# Editing a nanobody against a thermonuclease family protein

The surface this nanobody covers is a patch of helices and neighboring loops, part greasy and part charged, on a thermonuclease family protein from Methylobacteriaceae. All structures and binding outcomes here are computed predictions, with no affinity measurements behind them.

Target sequence, possibly a single domain: GETVPATAVPPPAPPAPIPSNAGPEVRGVPEVVDTGTLTIRGRTVRLLGVVGEGGALARQLARYLRRREVVCSGDTEMRCRLDGDDLAALIVTAGGARATEDAPPDLVEAEDQARAERAGLWQRER

Starting nanobody: QVQLVESGGGLVQAGGSLRLSCAASGSLFKYMEVGWYRQAPGKQRELVAAITSDGIRDYADSVKGRFTLSRDNAKNTVYLQMNSLKPEDTAVYYCNVKFFSEYWGQGTQVTVSS

Modelled complex:
């Protein structure tokens, strides 16, 4: 979803309905499909910039997100937050998923860090 | 790869105290679930205490009230304060961390003499 950072200049008008909160915000305790894909209240949420992993990594993510609410916003692919932290960056930094080829710079940096520390999926390098 | 270094084990008389430390390498410690497991000869490895990244602690019933687990994210270290030690606490104690991977230390021996 497009966020309009808006000019904070005048608070002039009667509270015009600012539709940013009417956008595709999804909130809830997720079910984990893989480390880049969640289900929240029956809706599939794909993390922007993340190539998800299944198997043990997905099960570990499910353990960490059990009973914990995330807040996601966006369109086809979403940005999600866990206690204010960017969930995709957390997962990629920990080696739970790869960044996509065209990922935002913060996820590229997170993957570089995960590789350098041999975290998660990077442990298996020979 | 996360490396774990345990320290603080040793020989102590029943009723005594020891403090185990586990230092972890890397920048991900604050996201990790951290715990101590122990294994006595001929027995299965069992959980002693664990602490989640957001500070929720869980203790085995056999150690509640005697052992206290704490973590210091700034030092990448978890501590197990063991008070009122009993001969049944004799075991090798292993540090364990989990976040998308599971890592184990080499263990530190705790021996409680009667």
């Amino acid at each position: 979803g497009e966020t309009v950072p808006a000019t904070a200049v005048p608070p002039p008008a009667p509270p015009a309905p600012i539709p940013s909160n009417a956008g595709p915000e999804v909130r809830g305790v997720p079910e984990v499909v893989d480390t880049g894909t969640l289900t929240i209240r029956g809706r599939t949420v794909r993390l922007l910039g993340v190539v998800g992993e299944g198997g043990a990594l997905a099960r570990q993510l499910a353990r960490y997100l059990r009973r914990r609410e995330v807040v996601c916003s966006g369109d086809t692919e979403m940005r999600c937050r866990l206690d204010g932290d960017d969930l995709a960056a957390l997962i990629v930094t920990a080696g739970g998923a790869r960044a996509t080829e065209d990922a935002p710079p913060d996820l590229v940096e997170a993957e570089d860090q995960a590789r350098a520390e041999r975290a998660g999926l990077w442990q298996r390098e020979r | 790869q996360v490396q774990l270094v345990e320290s603080g084990g040793g020989l102590v008389q029943a009723g005594g105290s020891l403090r185990l430390s586990c230092a972890a390498s890397g920048s991900l410690f604050k996201y990790m679930e951290v715990g101590w497991y122990r294994q006595a000869p001929g027995k299965q490895r069992e959980l002693v205490a664990a602490i989640t990244s957001d500070g929720i602690r869980d203790y085995a019933d056999s150690v509640k009230g005697r052992f206290t687990l704490s973590r210091d994210n700034a030092k990448n270290t978890v501590y197990l304060q063991m008070n009122s030690l009993k001969p049944e606490d004799t075991a090798v104690y292993y540090c364990n961390v989990k976040f998308f991977s599971e890592y184990w230390g080499q263990g530190t021996q705790v021996t409680v003499s009667s």

Numbering runs sequentially along each chain, with no antibody scheme. Every edit is in the binder, and each variant is built on and compared with the current lead, initially the starting nanobody.

## V34A/K98S

V34 in CDR1 has no steady target contact, while the backbone of K98 in CDR3 hydrogen-bonds to target Y64. Does the binder bind better with V34A/K98S?

Yes, it is predicted to, and this variant becomes the current lead. Neither new residue steadily touches the target, so the contacts leave the gain unexplained.

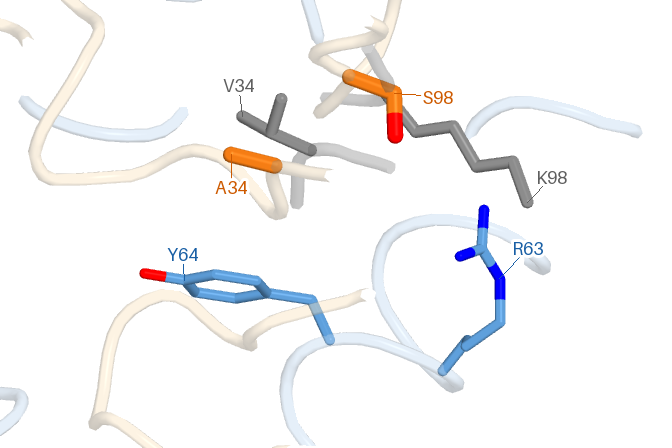
K98S and V34A with target R63 and Y64; close-ups show old side chains in gray, new ones in orange and target residues in blue. Here and below, any dashes link polar atoms that lie close in one sampled model; the description keeps to bonds found in a majority of the models.

## D54S/F99G

D54 in CDR2 forms a salt bridge with target R68, and F99 in CDR3 rests against target Y64, L90 and A94. What is the net effect of D54S/F99G?

A large predicted loss, with no reliable bound structure. Removing the ring probably empties a hydrophobic contact, though the edits are not separated.

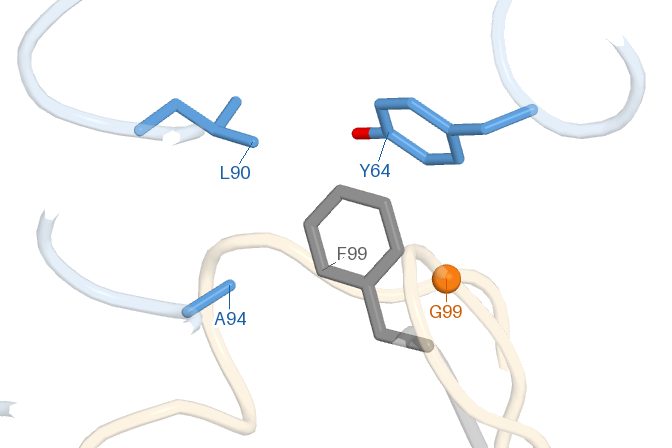
F99G with target Y64, L90 and A94.

## Y31K/Y103T

Y31 in CDR1 lies against target L90, and Y103 in CDR3 grazes the target's R118–G120 loop and Q123. What happens with Y31K/Y103T?

Predicted binding decreases. K31 keeps L90, adding a salt bridge to target D85 and a backbone hydrogen bond to Y64, but T103 loses touch. Binder S101 also loses its bond to target G120, and binder D54 nears the like-charged target D83, which may outweigh the gains.

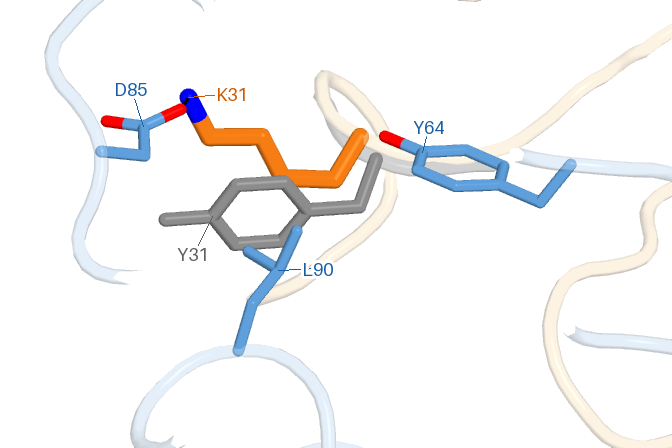
Y31K with target Y64, D85 and L90.

## F99Y/Y103Q

F99 sits against target Y64, L90 and A94, while Y103 only brushes the target. Is F99Y/Y103Q an improvement?

No, it is a predicted step backward. Y99 loses L90 and Q103 has no steady contact, although binder Y31 gains a hydrogen bond to target D85. Either edit could be responsible.

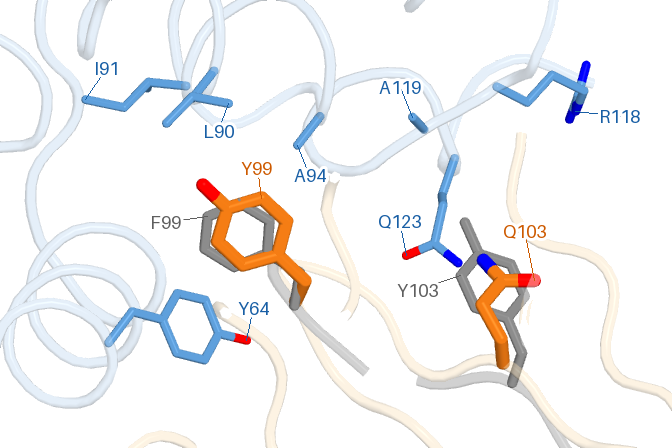
F99Y and Y103Q with target Y64, L90, A94 and R118.

## S101L/Y103I

S101 in CDR3 hydrogen-bonds to target Q123 and the backbone of G120, both lightly touched by Y103. Does S101L/Y103I bind better?

No, worse in the model. L101 packs against target L57 and G120 without those bonds, and I103 loses contact. Binder Y31 adds contacts with target Y64 and D85, but these apparently cannot compensate.

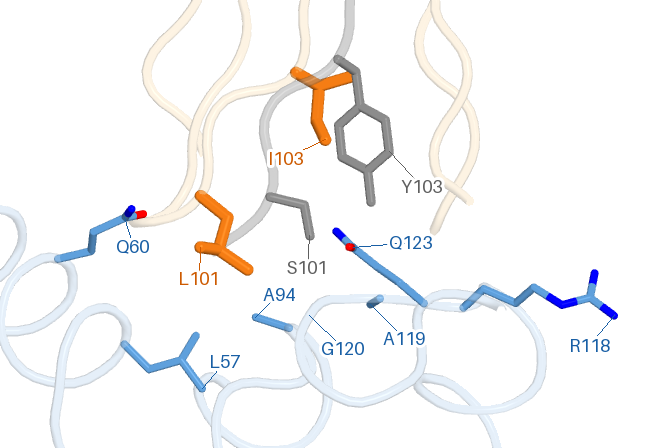
S101L and Y103I with target L57, G120 and Q123.

## F99Y/S101L

F99 meets target Y64, L90 and A94, and S101 bonds to target G120 and Q123. What is the net effect of F99Y/S101L?

A large computed loss, and the binder cannot be placed with confidence. Disturbing hydrophobic packing and nearby hydrogen bonds together may be too much for CDR3.

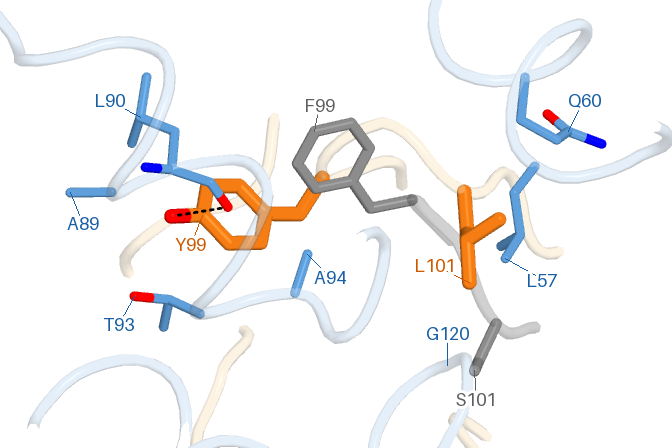
F99Y and S101L with target L57, L90, A94 and G120.

## F100G

F100 in CDR3 nestles among target L57, L61, I91, A94 and G96. What happens with F100G?

Predicted binding falls. Glycine only skims the surface, and the binder shifts, its L28 leaving target T93 while its K30 and Y31 reach target D85. The ring probably anchors the binder in this hydrophobic pocket.

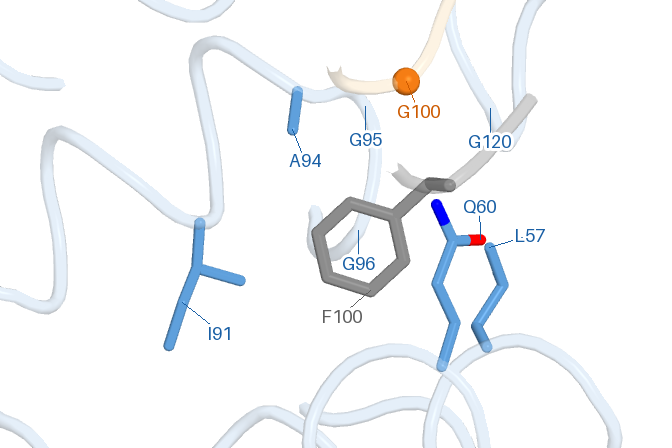
F100G with target L57, I91, A94 and G96.

## G26V/F100Y

G26 in CDR1 grazes target E117, and F100 occupies the pocket. Is G26V/F100Y an improvement?

No, it is predicted to be on par, so the current lead stays. V26 still grazes E117. Y100 hydrogen-bonds to the backbone of target L57 and packs against L57, Q60, A94 and G96, but no longer L61 or I91. The new bond may offset lost packing, though contacts also change elsewhere.

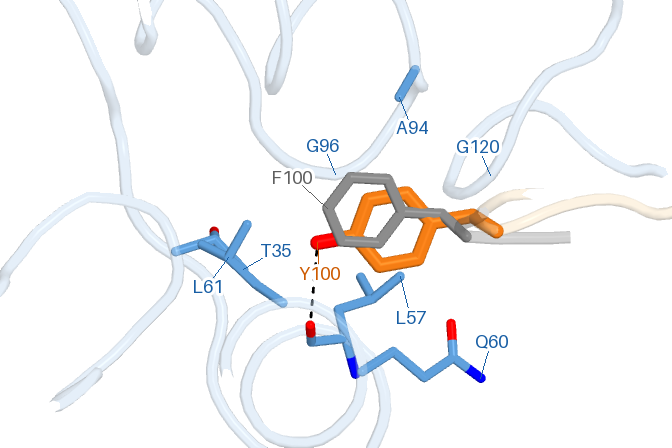
F100Y with target L57, Q60, L61, A94 and G96.

## G26D/D54L

G26 lies at the edge of target E117, and D54 pairs with target R68. Does G26D/D54L bind better?

No, it is expected to bind worse. L54 touches target R68 and D83 without a salt bridge, and D26 brings a negative charge close to E117. Repulsion is a plausible cause, though it is not isolated.

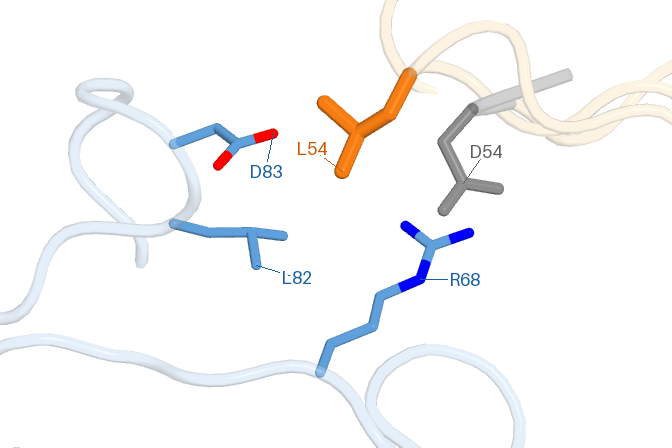
D54L with target R68, L82 and D83.

## F99Y

F99 contacts target Y64, L90 and A94. What is the net effect of F99Y alone?

A net predicted loss. Y99 keeps Y64 and A94, with a backbone hydrogen bond to Y64, but gives up L90. The added hydroxyl seems to fit poorly on this greasy surface.

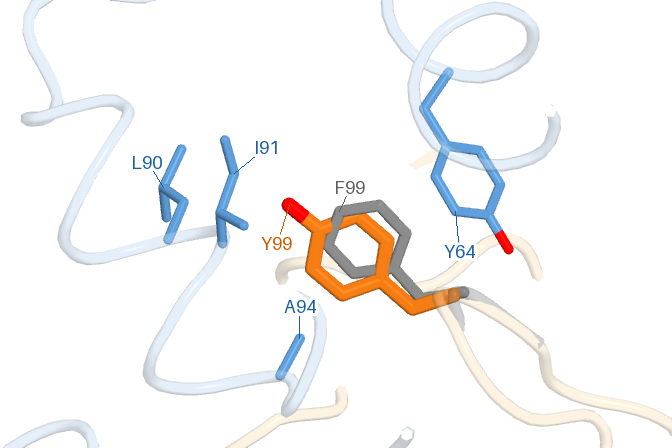
F99Y with target Y64, L90, I91 and A94.

## S101R

S101 hydrogen-bonds to target Q123 and the G120 backbone. What happens with S101R?

Binding decreases in the model. R101 keeps the G120 bond but merely packs against Q123. Together with the leucine variants, this suggests the site prefers a small polar side chain.

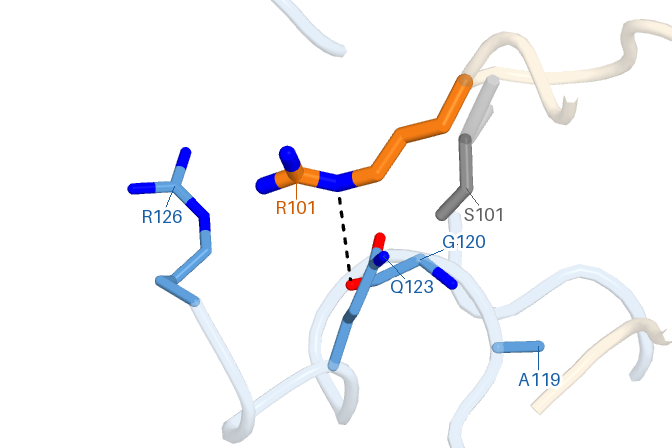
S101R with target G120, Q123 and R126.

## F99N

The F99 ring covers target Y64, L90 and A94. Is F99N an improvement?

No, it is a computed setback. N99 only brushes target Q60 and A94, and new links from binder K30 and Y31 to target D85 do not rescue it. Asparagine is probably too small and polar to replace the ring.

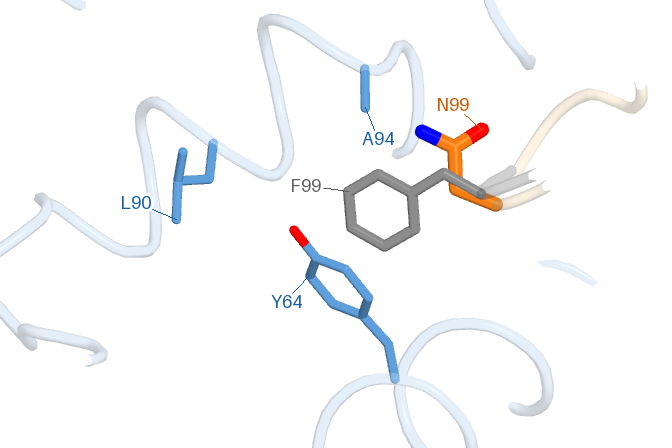
F99N with target Y64, L90 and A94.

## D54G

D54 lies against target R68 and forms a salt bridge with it. Does D54G bind better?

No, predicted binding is about the same, and the edit is not kept. G54 hardly reaches target R68 or D83, while binder Y31 and S53 gain hydrogen bonds to target Y64. The salt bridge appears replaceable, which points toward the partner edits in the D54S and D54L variants.

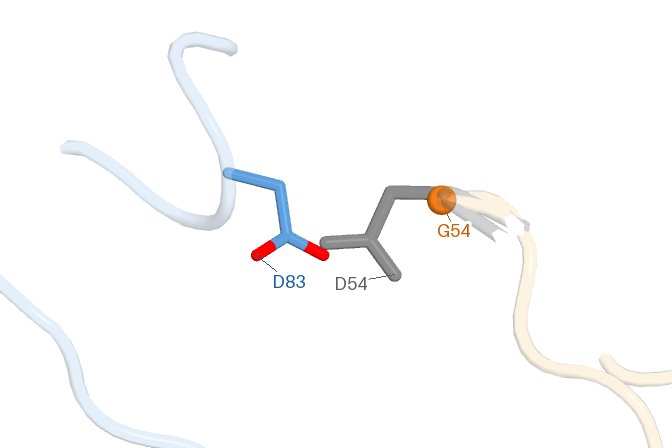
D54G near target D83, with the old binder laid onto the new pose.

## F99Y/E102L

F99 touches target Y64, L90 and A94, and E102 in CDR3 grazes target Q123. What is the net effect of F99Y/E102L?

A large predicted loss. Y99 retains only A94, and L102 has no steady contact. Since F99Y alone costs less, E102L seems to add to the damage, perhaps by altering the loop's shape.

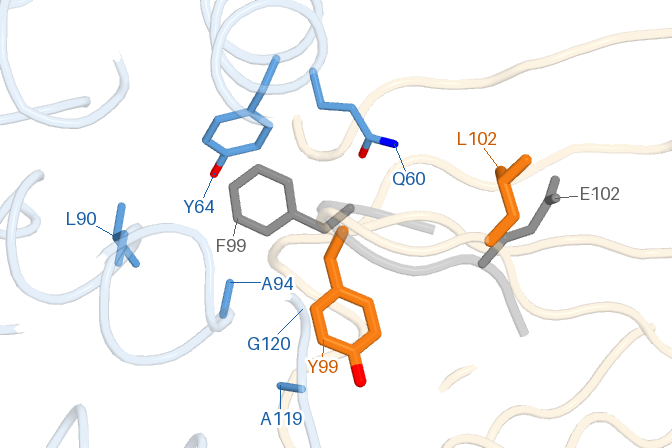
F99Y and E102L with target Y64, L90, A94 and G120.

## L28G/F100Q

L28 in CDR1 rests on target T93 and A94, and F100 fills the pocket beside A94. What happens with L28G/F100Q?

Predicted binding drops sharply, and no dependable complex emerges. Losing both hydrophobic side chains probably leaves too little grip, though their shares are unknown.

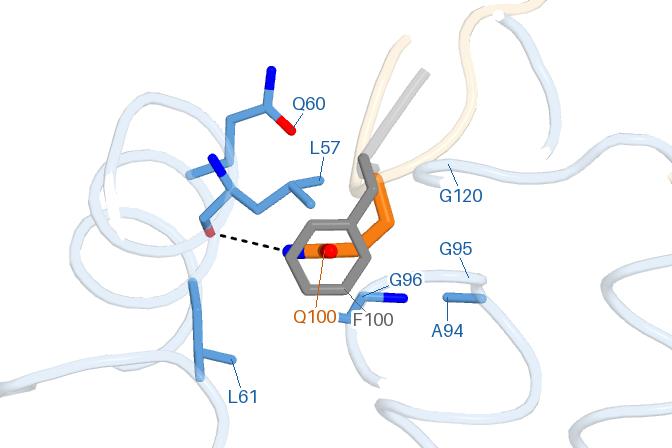
F100Q with target L57, L61, A94 and G96.

## Y31H/D54Y

Y31 leans on target L90, and D54 pairs with target R68. Is Y31H/D54Y an improvement?

Yes, a predicted improvement, and it becomes the current lead. H31 keeps L90 while packing against and hydrogen-bonding to target Y64. Y54 lies against R68, and aromatic rings often pair well with arginine. Either edit or both may supply the gain.

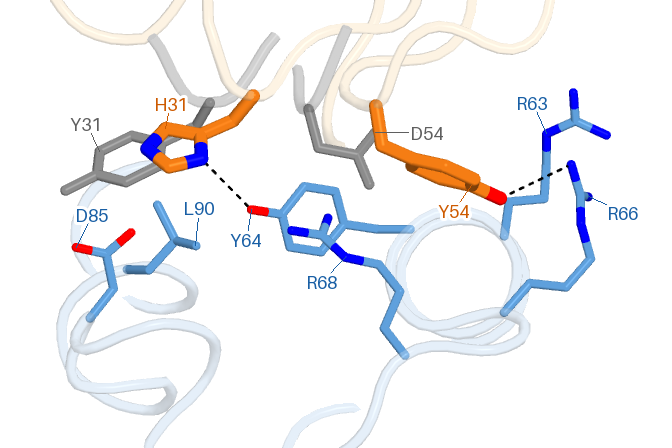
Y31H and D54Y with target Y64, R68 and L90.

## Y54F

Y54 packs against target R68. Does Y54F bind better?

No, it is computed to bind about equally, so tyrosine stays. F54 keeps the R68 contact, and binder S53 gains a hydrogen bond to that arginine. The hydroxyl appears dispensable.

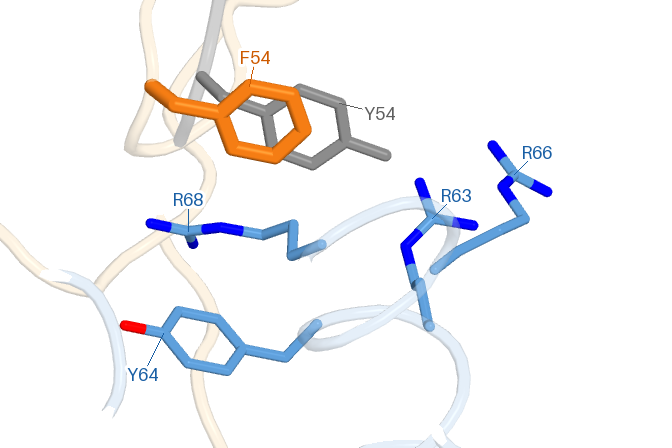
Y54F with target R66 and R68.

## K30R

K30 in CDR1 has no steady target contact in the current lead. What is the net effect of K30R?

A net predicted gain, and the edit is kept. R30 forms a salt bridge with target D85, and binder S53 hydrogen-bonds to target R68. Lysine reaches D85 only in some variants, so arginine's longer reach and broad charged tip may hold it more steadily.

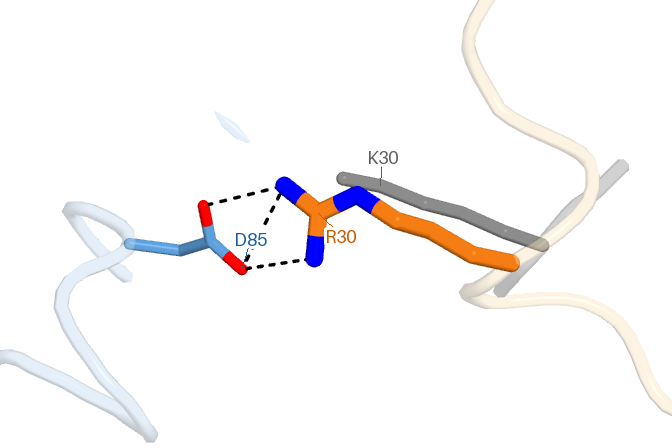
K30R with target D85.

## The resulting design

The best design carries K30R/Y31H/V34A/D54Y/K98S. It is predicted to bind far better than the starting nanobody, with moderate confidence in the modelled interface.

Final nanobody: QVQLVESGGGLVQAGGSLRLSCAASGSLFRHMEAGWYRQAPGKQRELVAAITSYGIRDYADSVKGRFTLSRDNAKNTVYLQMNSLKPEDTAVYYCNVSFFSEYWGQGTQVTVSS

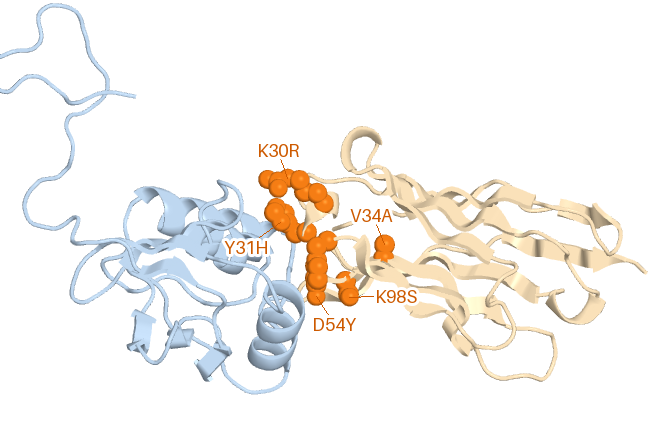
The whole final complex, with the target pale blue, the binder pale orange and side chains that differ from the start as orange spheres.

## What this target wants from a binder

The predictions favor an aromatic core in CDR3. Binder position 99 does best as phenylalanine, against target Y64, L90 and A94. Position 100 wants a ring in the pocket lined by target L57, L61 and I91, with tyrosine tolerated alongside G26V. Small, polar S101 suits the target's G120 backbone.

Around that core, they favor arginine at binder position 30 for target D85, and H31 against target Y64 and L90 together with a ring at 54 against target R68. Binder L28 on target T93 and A94, and the salt bridge from binder E33 to target R63, persist from the start, though neither is tested alone. The retained V34A/K98S pair helps without a clear contact.

The predictions argue against polar or tiny residues at binder positions 99 and 100, even tyrosine at 99, and against bulk at 101. More tentatively, since these edits come only in pairs, avoid an acid at 26 beside target E117 and avoid replacing E102 or Y103.